# Reading a nanobody interface on a HicA family toxin

The target is a bacterial HicA family toxin from a type II toxin-antitoxin system. Its site spans strands, a helical face and neighbouring loops, mixing hydrophobic patches with polar and charged groups.

Target sequence: MKIKEFIRRLKRAGVTFVAHRSGSSHHMAYRGQRKTPVPVHEGQDYDDQFLREICKHLGLDPREIVP

Starting binder, a 120-residue nanobody: DVQLVESGGGLVQPGGSLRLSCAASGDISSFEATGWYRQAPGKQRELVATIILGDMKYYADSVKGRFTISRDNAKNTVYLQMNSLRPEDTAVYYCNAVREDDRGELDDYWGQGTLVTVSS

The two are predicted to dock like this:
């Protein structure tokens, strides 16, 4: 899955991203008291297992974001 | 100030192995992510591998099964074990670390780079 699509799905699920300076390699994602860095390189493909691990760290059901 | 110093680059034949090291001047466990990027001549820098929150590992598709990222908190060092090297792995390899600032934004820290050349 492309990182832009993954981020869009996270935002729809209530995840907030902090406003960020240009050129940063990661953005911090927040959901309640949970947070994790998310790499933001558009030219790279991210495998589903990695993306599901991010969902788990945010307390989301991975099947709802990365079926 | 955080300093990252890479070592372990060099010239190696196809099929060979190298181990890159990145020594941090501070406590490496204070970083939310630590990893390796590479940049070949005339190409954009790409993410090779990263460890996020000390446990989640990402590998670029081009290196899966051949490269292994690891971290030794006691030595403040991140490693990249590179096996089955190919000519297309030739690049300058950069250590990267990110840490949250007071506003919740992630600051990037970069090493100077170490050259890896894979050629017969």
């Amino acid at each position: 899955m492309k990182i832009k699509e993954f981020i869009r799905r996270l935002k729809r699920a209530g995840v907030t991203f902090v406003a960020h300076r240009s050129g940063s390699s990661h953005h911090m994602a927040y959901r309640g008291q949970r947070k994790t860095p998310v790499p933001v390189h558009e030219g790279q493909d991210y495998d589903d297992q990695f993306l599901r691990e991010i969902c788990k760290h945010l307390g989301l059901d991975p099947r709802e974001i990365v079926p | 100030d955080v300093q990252l110093v890479e070592s372990g680059g060099g010239l190696v034949q196809p099929g060979g192995s190298l181990r890159l090291s990145c020594a941090a001047s501070g406590d490496i466990s204070s970083f939310e992510a630590t990893g390796w990027y590479r940049q070949a001549p005339g190409k954009q820098r790409e993410l090779v591998a990263t460890i996020i929150l000390g446990d989640m590992k990402y590998y670029a598709d081009s290196v899966k099964g051949r490269f292994t990222i690891s971290r030794d908190n006691a030595k403040n060092t991140v490693y990249l074990q590179m096996n089955s090297l190919r000519p297309e792995d030739t690049a300058v390899y950069y250590c990267n670390a990110v840490r949250e600032d007071d506003r919740g934004e992630l600051d990037d820290y970069w090493g100077q780079g170490t050259l890896v050349t894979v050629s017969s």

All structures and binding changes here are computed, and none is measured in the laboratory. Numbering runs sequentially along each chain rather than by an antibody scheme. Each variant makes swaps in the baseline, the best binder so far. Residues belong to the binder unless marked as the target's.

## CDR3 and CDR2 around the target's loops and strands

Variant 1. In CDR3, Gly104 grazes target Val18 and Tyr30, while Asp108 hydrogen-bonds to the side chain and backbone of target Ser25. What consequence do p.Gly104Leu and p.Asp108Tyr have for predicted binding?

Result: Predicted binding weakens. Leu104 adds almost no contact, Tyr108 hydrogen-bonds to target His20 instead, and the framework loses contact with target His41. The bulky ring may suit the serine-rich loop poorly, though either swap could be responsible.

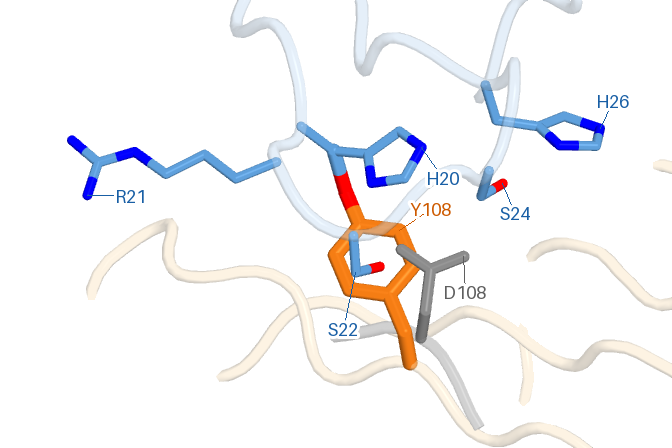
The swap p.Asp108Tyr, with the old binder laid onto the new pose, shows the old side chain in gray, the new in orange, and target residues including His20, Ser22 and Ser24 in blue. These views use one predicted model apiece and draw its polar contacts as dashes; the text follows the consensus of the predictions, so the two can differ.

Variant 2. In CDR2, Tyr58 lies against target Tyr46 and Phe50 and hydrogen-bonds to target Gln44 and the Asp45 backbone. Asp108 holds target Ser25. Is the nanobody predicted to bind better with p.Tyr58Arg and p.Asp108Gly?

Result: No, far worse. No reliable pose emerges, so the new contacts are unknown. Disturbing separate anchors together may be too costly.

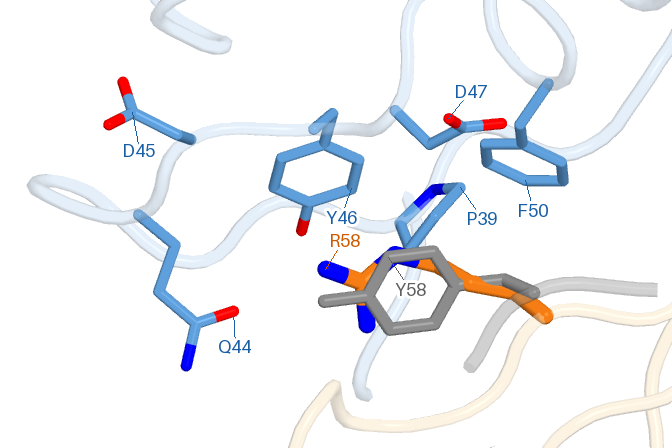
The swap p.Tyr58Arg is shown with target Gln44, Tyr46 and Phe50.

Variant 3. Leu106 in CDR3 nestles among target His26, His27, Met28 and Pro37, and Asp108 bonds to target Ser25. Is the predicted effect of p.Leu106Ser and p.Asp108His on affinity positive, negative or null?

Result: Strongly negative, and the binder cannot be placed with confidence. Serine probably leaves the leucine's patch uncovered, but the histidine may also contribute.

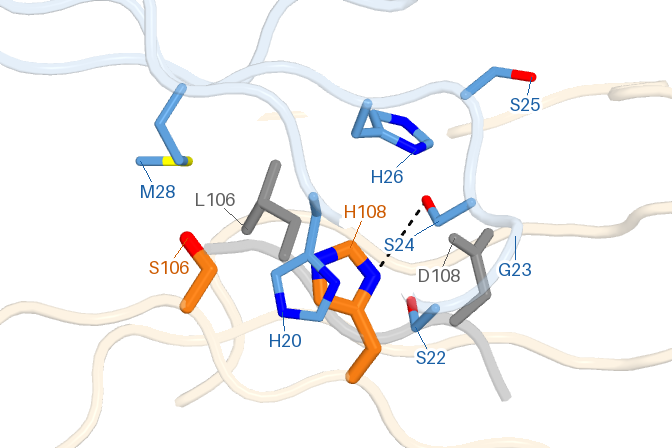
The swaps p.Leu106Ser and p.Asp108His are shown with target Ser25, His26 and Met28.

Variant 4. Leu53 in CDR2 touches target Thr36, Pro37 and His57, while Asp108 meets target Ser25. Can p.Leu53Ile with p.Asp108Arg be regarded as beneficial for modelled engagement?

Result: No, the pair is highly detrimental and leaves the pose uncertain. One possible cause is that arginine's side chain cannot accept hydrogen bonds as aspartate's does.

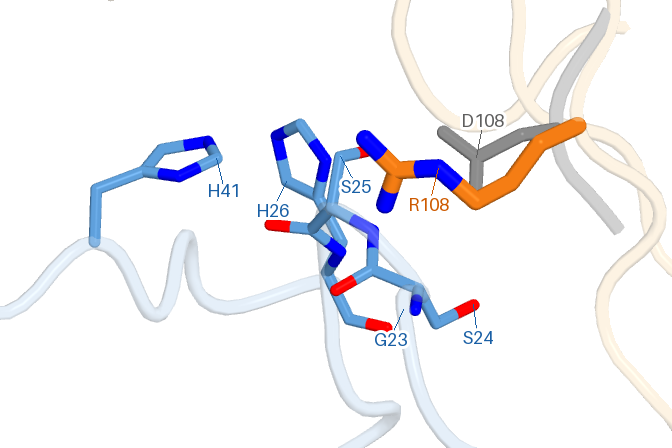
The swap p.Asp108Arg is laid onto the earlier pose, with target Ser24, Ser25 and His41.

Variant 5. Asp55 in CDR2 hydrogen-bonds to target His57, as Asp108 does to target Ser25. What do p.Asp55Asn and p.Asp108Ser do to computed binding?

Result: It becomes weaker. Asn55 has no lasting partner, while Ser108 bonds to target Ser24 and Ser25 but misses the latter's backbone. Losing either aspartate's interactions could explain the decline.

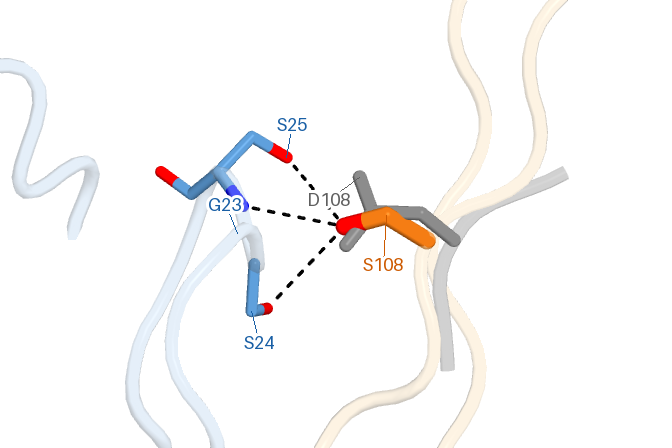
The swap p.Asp108Ser is shown with target Gly23, Ser24 and Ser25.

Variant 6. Leu53 rests on target Thr36, Pro37 and His57, and Gly104 skims target Val18 and Tyr30. Is binding expected to improve with p.Leu53Met and p.Gly104Val?

Result: No, it worsens. Met53 keeps the same partners and Val104 sits more snugly, but hydrogen bonds from Tyr58 to target Asp45 and Leu106 to target Ser24 disappear. Replacing flexible glycine may strain CDR3.

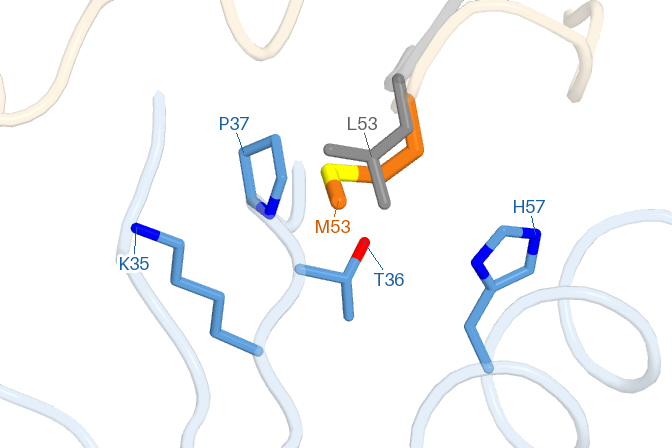
The swap p.Leu53Met is shown with target Thr36, Pro37 and His57.

## The surface around target Tyr46 and Phe50

Variant 7. Ile52 in CDR2 covers target Pro37, Pro39 and Phe50, while Tyr58 spans target Gln44, Asp45, Tyr46 and Phe50. Is the modelled effect of p.Ile52Leu and p.Tyr58Asn on affinity positive, negative or null?

Result: Negative. Leu52 misses target Pro39, and Asn58 keeps the aromatic neighbours without tyrosine's hydrogen bonds. Framework Leu47 also loses target His41 and Gln44, suggesting a looser overall fit.

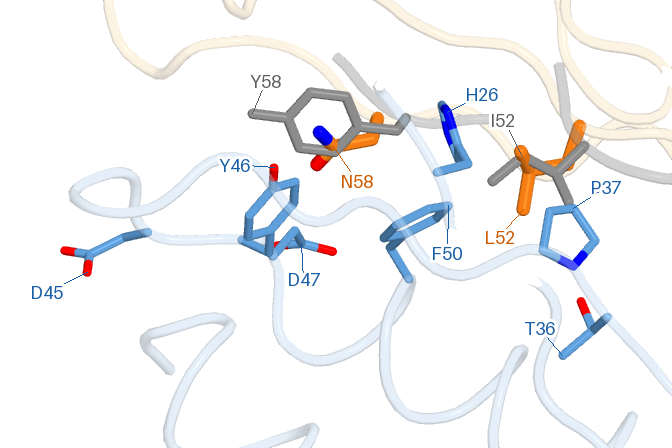
The swaps p.Tyr58Asn and p.Ile52Leu are shown with target Pro37, Tyr46 and Phe50.

Variant 8. Glu32 in CDR1 touches target Pro37, and Tyr58 joins the target's aromatic pair to the adjoining loop. Are p.Glu32Phe and p.Tyr58Ser predicted to benefit engagement?

Result: No, together they are detrimental. Phe32 moves to target Met28, and Ser58 retains only target Phe50. Serine may be too small here, although its effect is not isolated.

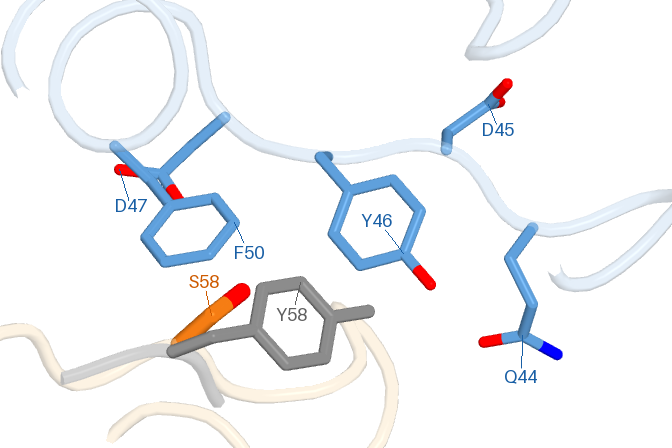
The swap p.Tyr58Ser is shown with target Tyr46 and Phe50.

Variant 9. Tyr58 bonds to target Gln44 and Asp45 and leans on target Tyr46 and Phe50. What consequence does p.Tyr58Asn alone have for predicted binding?

Result: Essentially none, and the baseline stays. Asn58 keeps the aromatic contacts, while Met56 now reaches target Phe50, perhaps offsetting the lost hydrogen bonds. This implicates p.Ile52Leu in variant 7's decline.

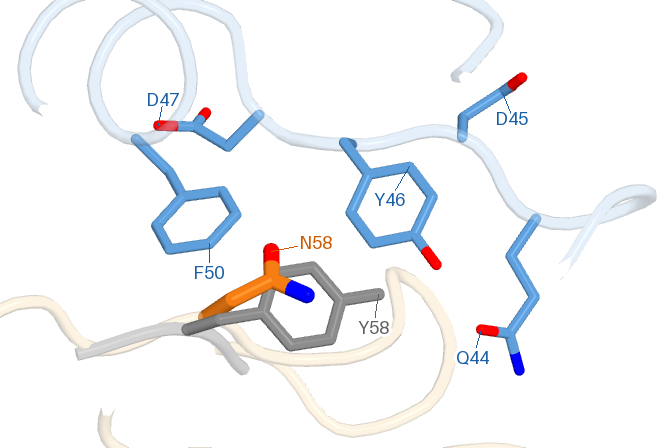
The swap p.Tyr58Asn is shown with target Gln44, Tyr46 and Phe50.

Variant 10. Tyr58 has those same partners, and Asp101 in CDR3 forms a salt bridge with target Arg21. Is the nanobody predicted to bind better with p.Tyr58Asn and p.Asp101Glu?

Result: Yes, better, and both swaps enter the baseline. Asn58 now hydrogen-bonds to the backbone of target Asp45 and Asp47, while framework contacts with target His41 vanish. Comparison with variant 9 credits p.Asp101Glu in this setting. Since Glu101 has no stable target contact, its influence is presumably indirect.

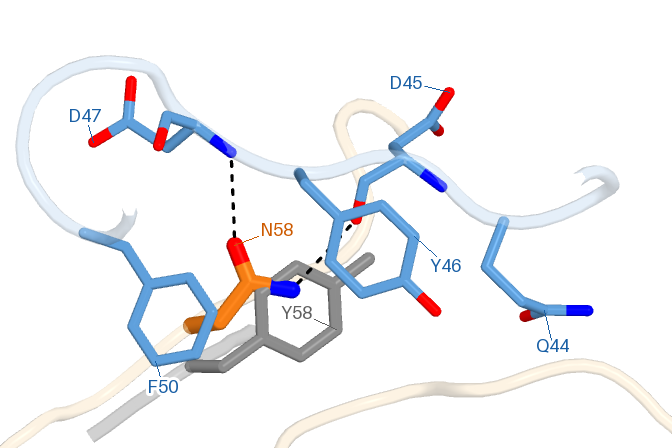
The swap p.Tyr58Asn is shown with target Asp45, Tyr46, Asp47 and Phe50.

## CDR3 on the target's strands

Variant 11. Glu105 now touches target His20, and Leu106 sits among target His26, His27, Met28 and Pro37. Is the computed effect of p.Glu105Lys and p.Leu106Trp on affinity positive, negative or null?

Result: Strongly negative. Lys105 finds no steady partner, and Trp106 keeps target Met28 but shifts to target His20, Tyr30 and Lys35. The indole seems too large for leucine's niche, and the charge reversal may also matter.

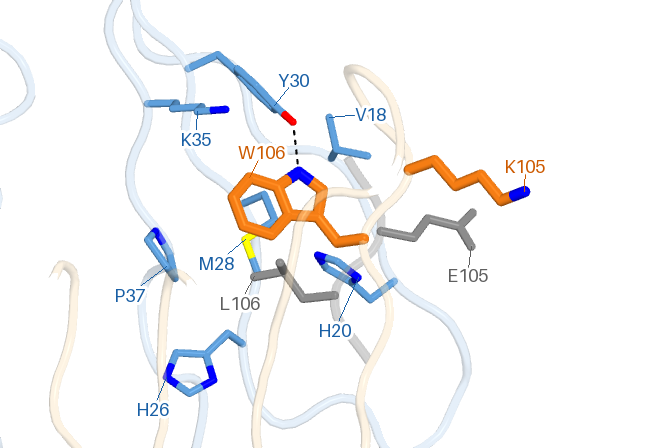
The swaps p.Leu106Trp and p.Glu105Lys are shown with target His20, Met28, Tyr30 and Lys35.

Variant 12. Val98 in CDR3 contacts target His26, part of Leu106's niche. Can p.Val98Ile with p.Leu106Ala be regarded as beneficial for predicted engagement?

Result: No, the pair is detrimental. Ile98 retains target His26. Ala106 keeps the backbone bond to target Ser24, but its side chain reaches only target Met28, so an underfilled niche is the likely cost.

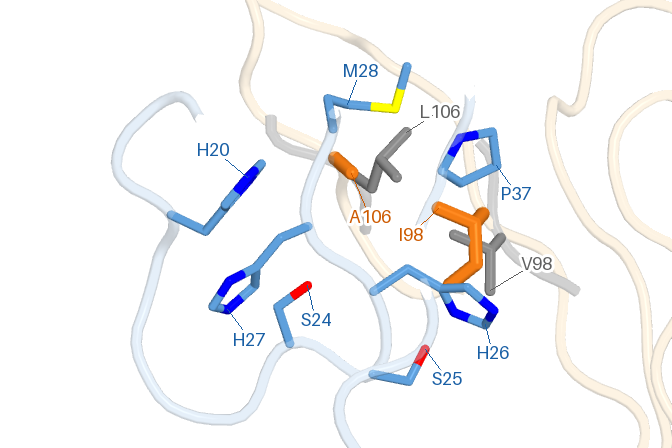
The swaps p.Leu106Ala and p.Val98Ile are shown with target His26, Met28 and Pro37.

## CDR2 beside the target's helix

Variant 13. Lys57 in CDR2 only brushes target Phe50 and Glu53. What does p.Lys57Gly do to modelled binding?

Result: It becomes weaker. Gly57 hardly meets the target, while Ile52 trades target His26 for target Ile54. Glycine may loosen the backbone that positions its neighbours.

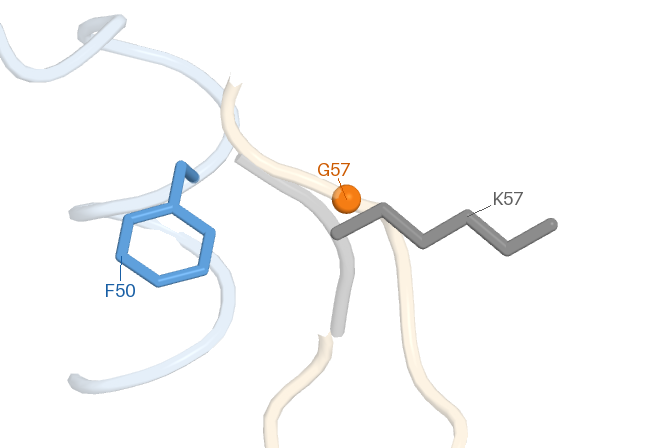
The swap p.Lys57Gly is shown with target Phe50.

Variant 14. Ile52 lies against target His26, Pro37 and Phe50, and Asp108 engages target Ser24 and Ser25. Is binding expected to improve with p.Ile52Gln and p.Asp108Ile?

Result: No, it is far worse. Gln52 hydrogen-bonds to target Thr36 and the Pro37 backbone, but Leu53 loses those partners, and Ile108 scarcely reaches the serines. Each swap plausibly mismatches its surroundings, one too polar and the other too greasy.

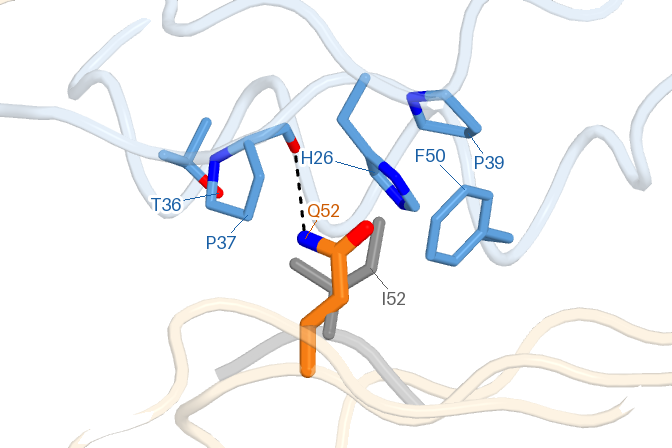
The swap p.Ile52Gln is shown with target Thr36, Pro37 and Phe50.

Variant 15. Lys57 makes only glancing contact with target Phe50 and Glu53. Is the predicted effect of p.Lys57Ile on affinity positive, negative or null?

Result: Positive, and the swap joins the baseline. Ile57 merely grazes target Phe50, while Asp107 regains a salt bridge with target Arg21. Local contacts explain little, but a β-branched residue may steady the backbone, which would also fit glycine's decline.

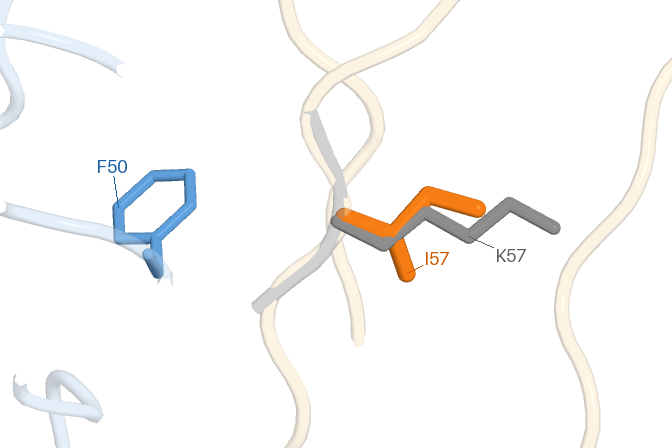
The swap p.Lys57Ile is shown with target Phe50.

## Around target Met28 and the acidic loop

Variant 16. Asn58 bonds to the backbone of target Asp45 and Asp47, and Glu100 in CDR3 forms a salt bridge with target Lys35. Are p.Asn58Leu and p.Glu100Arg predicted to benefit engagement?

Result: No, they are highly detrimental. The pose changes, putting Leu58 on target Phe50 and His57, and Arg100 on target Tyr30. Lost hydrogen bonds, repulsion from the target's lysine, or both may displace the binder.

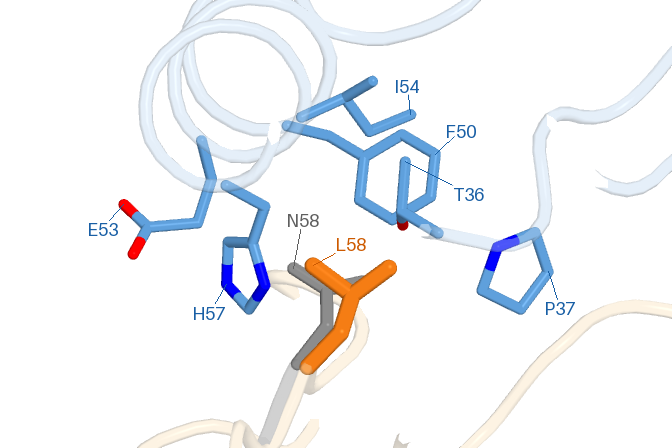
The swap p.Asn58Leu is shown with target Phe50 and His57, the old binder laid onto the new pose.

Variant 17. Leu106 fills its niche on the strands, and its backbone bonds to target His20 and Ser24. What consequence does p.Leu106Tyr have for computed binding?

Result: It becomes much weaker. Tyr106 retains only target Met28 and loses the backbone bonds. This lone swap isolates the position's importance and suggests that a large aromatic ring fits poorly.

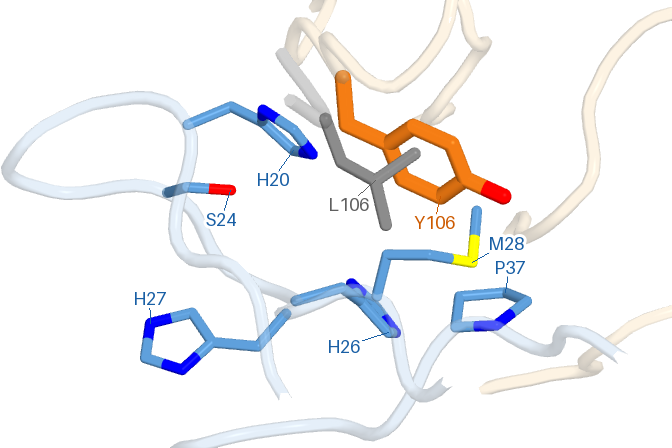
The swap p.Leu106Tyr is shown with target His26, His27, Met28 and Pro37.

Variant 18. Glu32 now rests on target Met28 and Pro37, while Asp55 just skims target His57. Is the nanobody predicted to bind better with p.Glu32Met and p.Asp55Ser?

Result: Yes, better, and both swaps enter the baseline. Met32 keeps the same partners, Ser55 has no persistent contact, and Glu100 gains target Met28. Methionine probably suits this nonpolar patch better than glutamate, though neither swap is tested alone.

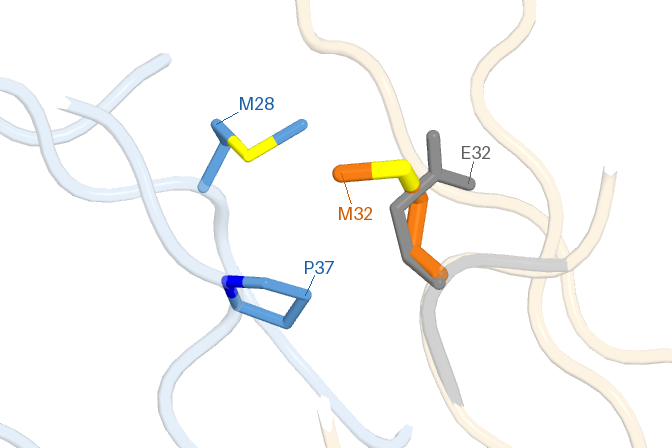
The swap p.Glu32Met is shown with target Met28 and Pro37.

Variant 19. Asn58 touches target Tyr46 and Phe50 and bonds to the backbone of target Asp45 and Asp47. Is the modelled effect of p.Asn58Met on affinity positive, negative or null?

Result: Negative. Met58 keeps the aromatic contacts without the hydrogen bonds, and framework Asp61 lets go of target Asp45. In this baseline, the amide appears to help secure the loop.

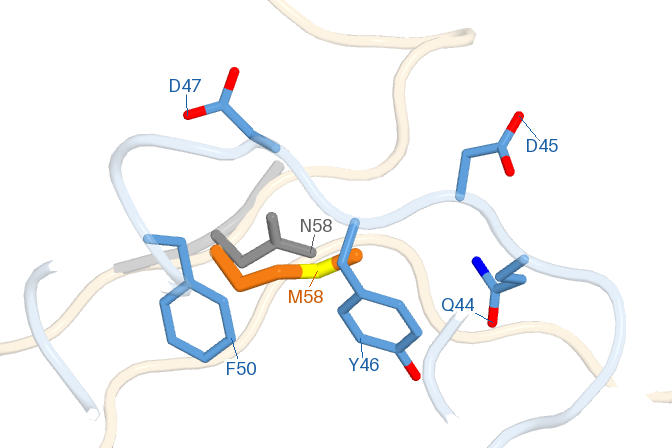
The swap p.Asn58Met is shown with target Asp45, Tyr46, Asp47 and Phe50.

## The whole interface

The best design is variant 18, predicted to bind far better than the start. It carries p.Glu32Met, p.Asp55Ser, p.Lys57Ile, p.Tyr58Asn and p.Asp101Glu.

Final sequence: DVQLVESGGGLVQPGGSLRLSCAASGDISSFMATGWYRQAPGKQRELVATIILGSMINYADSVKGRFTISRDNAKNTVYLQMNSLRPEDTAVYYCNAVREEDRGELDDYWGQGTLVTVSS

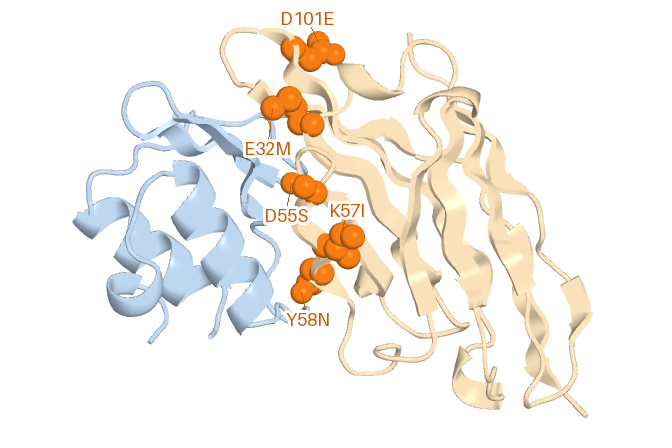
The final complex shows the target in pale blue and the binder in pale orange, with side chains that differ from the start as orange spheres.

The predictions favor medium-sized hydrophobic side chains at the centre: Leu106 and Met32 on the target's strands, Ile52 and Leu53 around target Pro37, and Met56 on the helix. Around them, they favor polar partners: Asn58 for the acidic loop's backbone, Asp108 for target Ser25, Glu100 for target Lys35 and the unvaried Lys64 for target Asp47. Ile57 and Glu101 seem to help indirectly.

They disfavor aromatic or very small residues at 106, glycine at 57, leucine at 52 and nonpolar replacements for Asn58. Keeping Asp108 and Gly104 also looks prudent, since every variant replacing either fares worse, although always with a second swap present.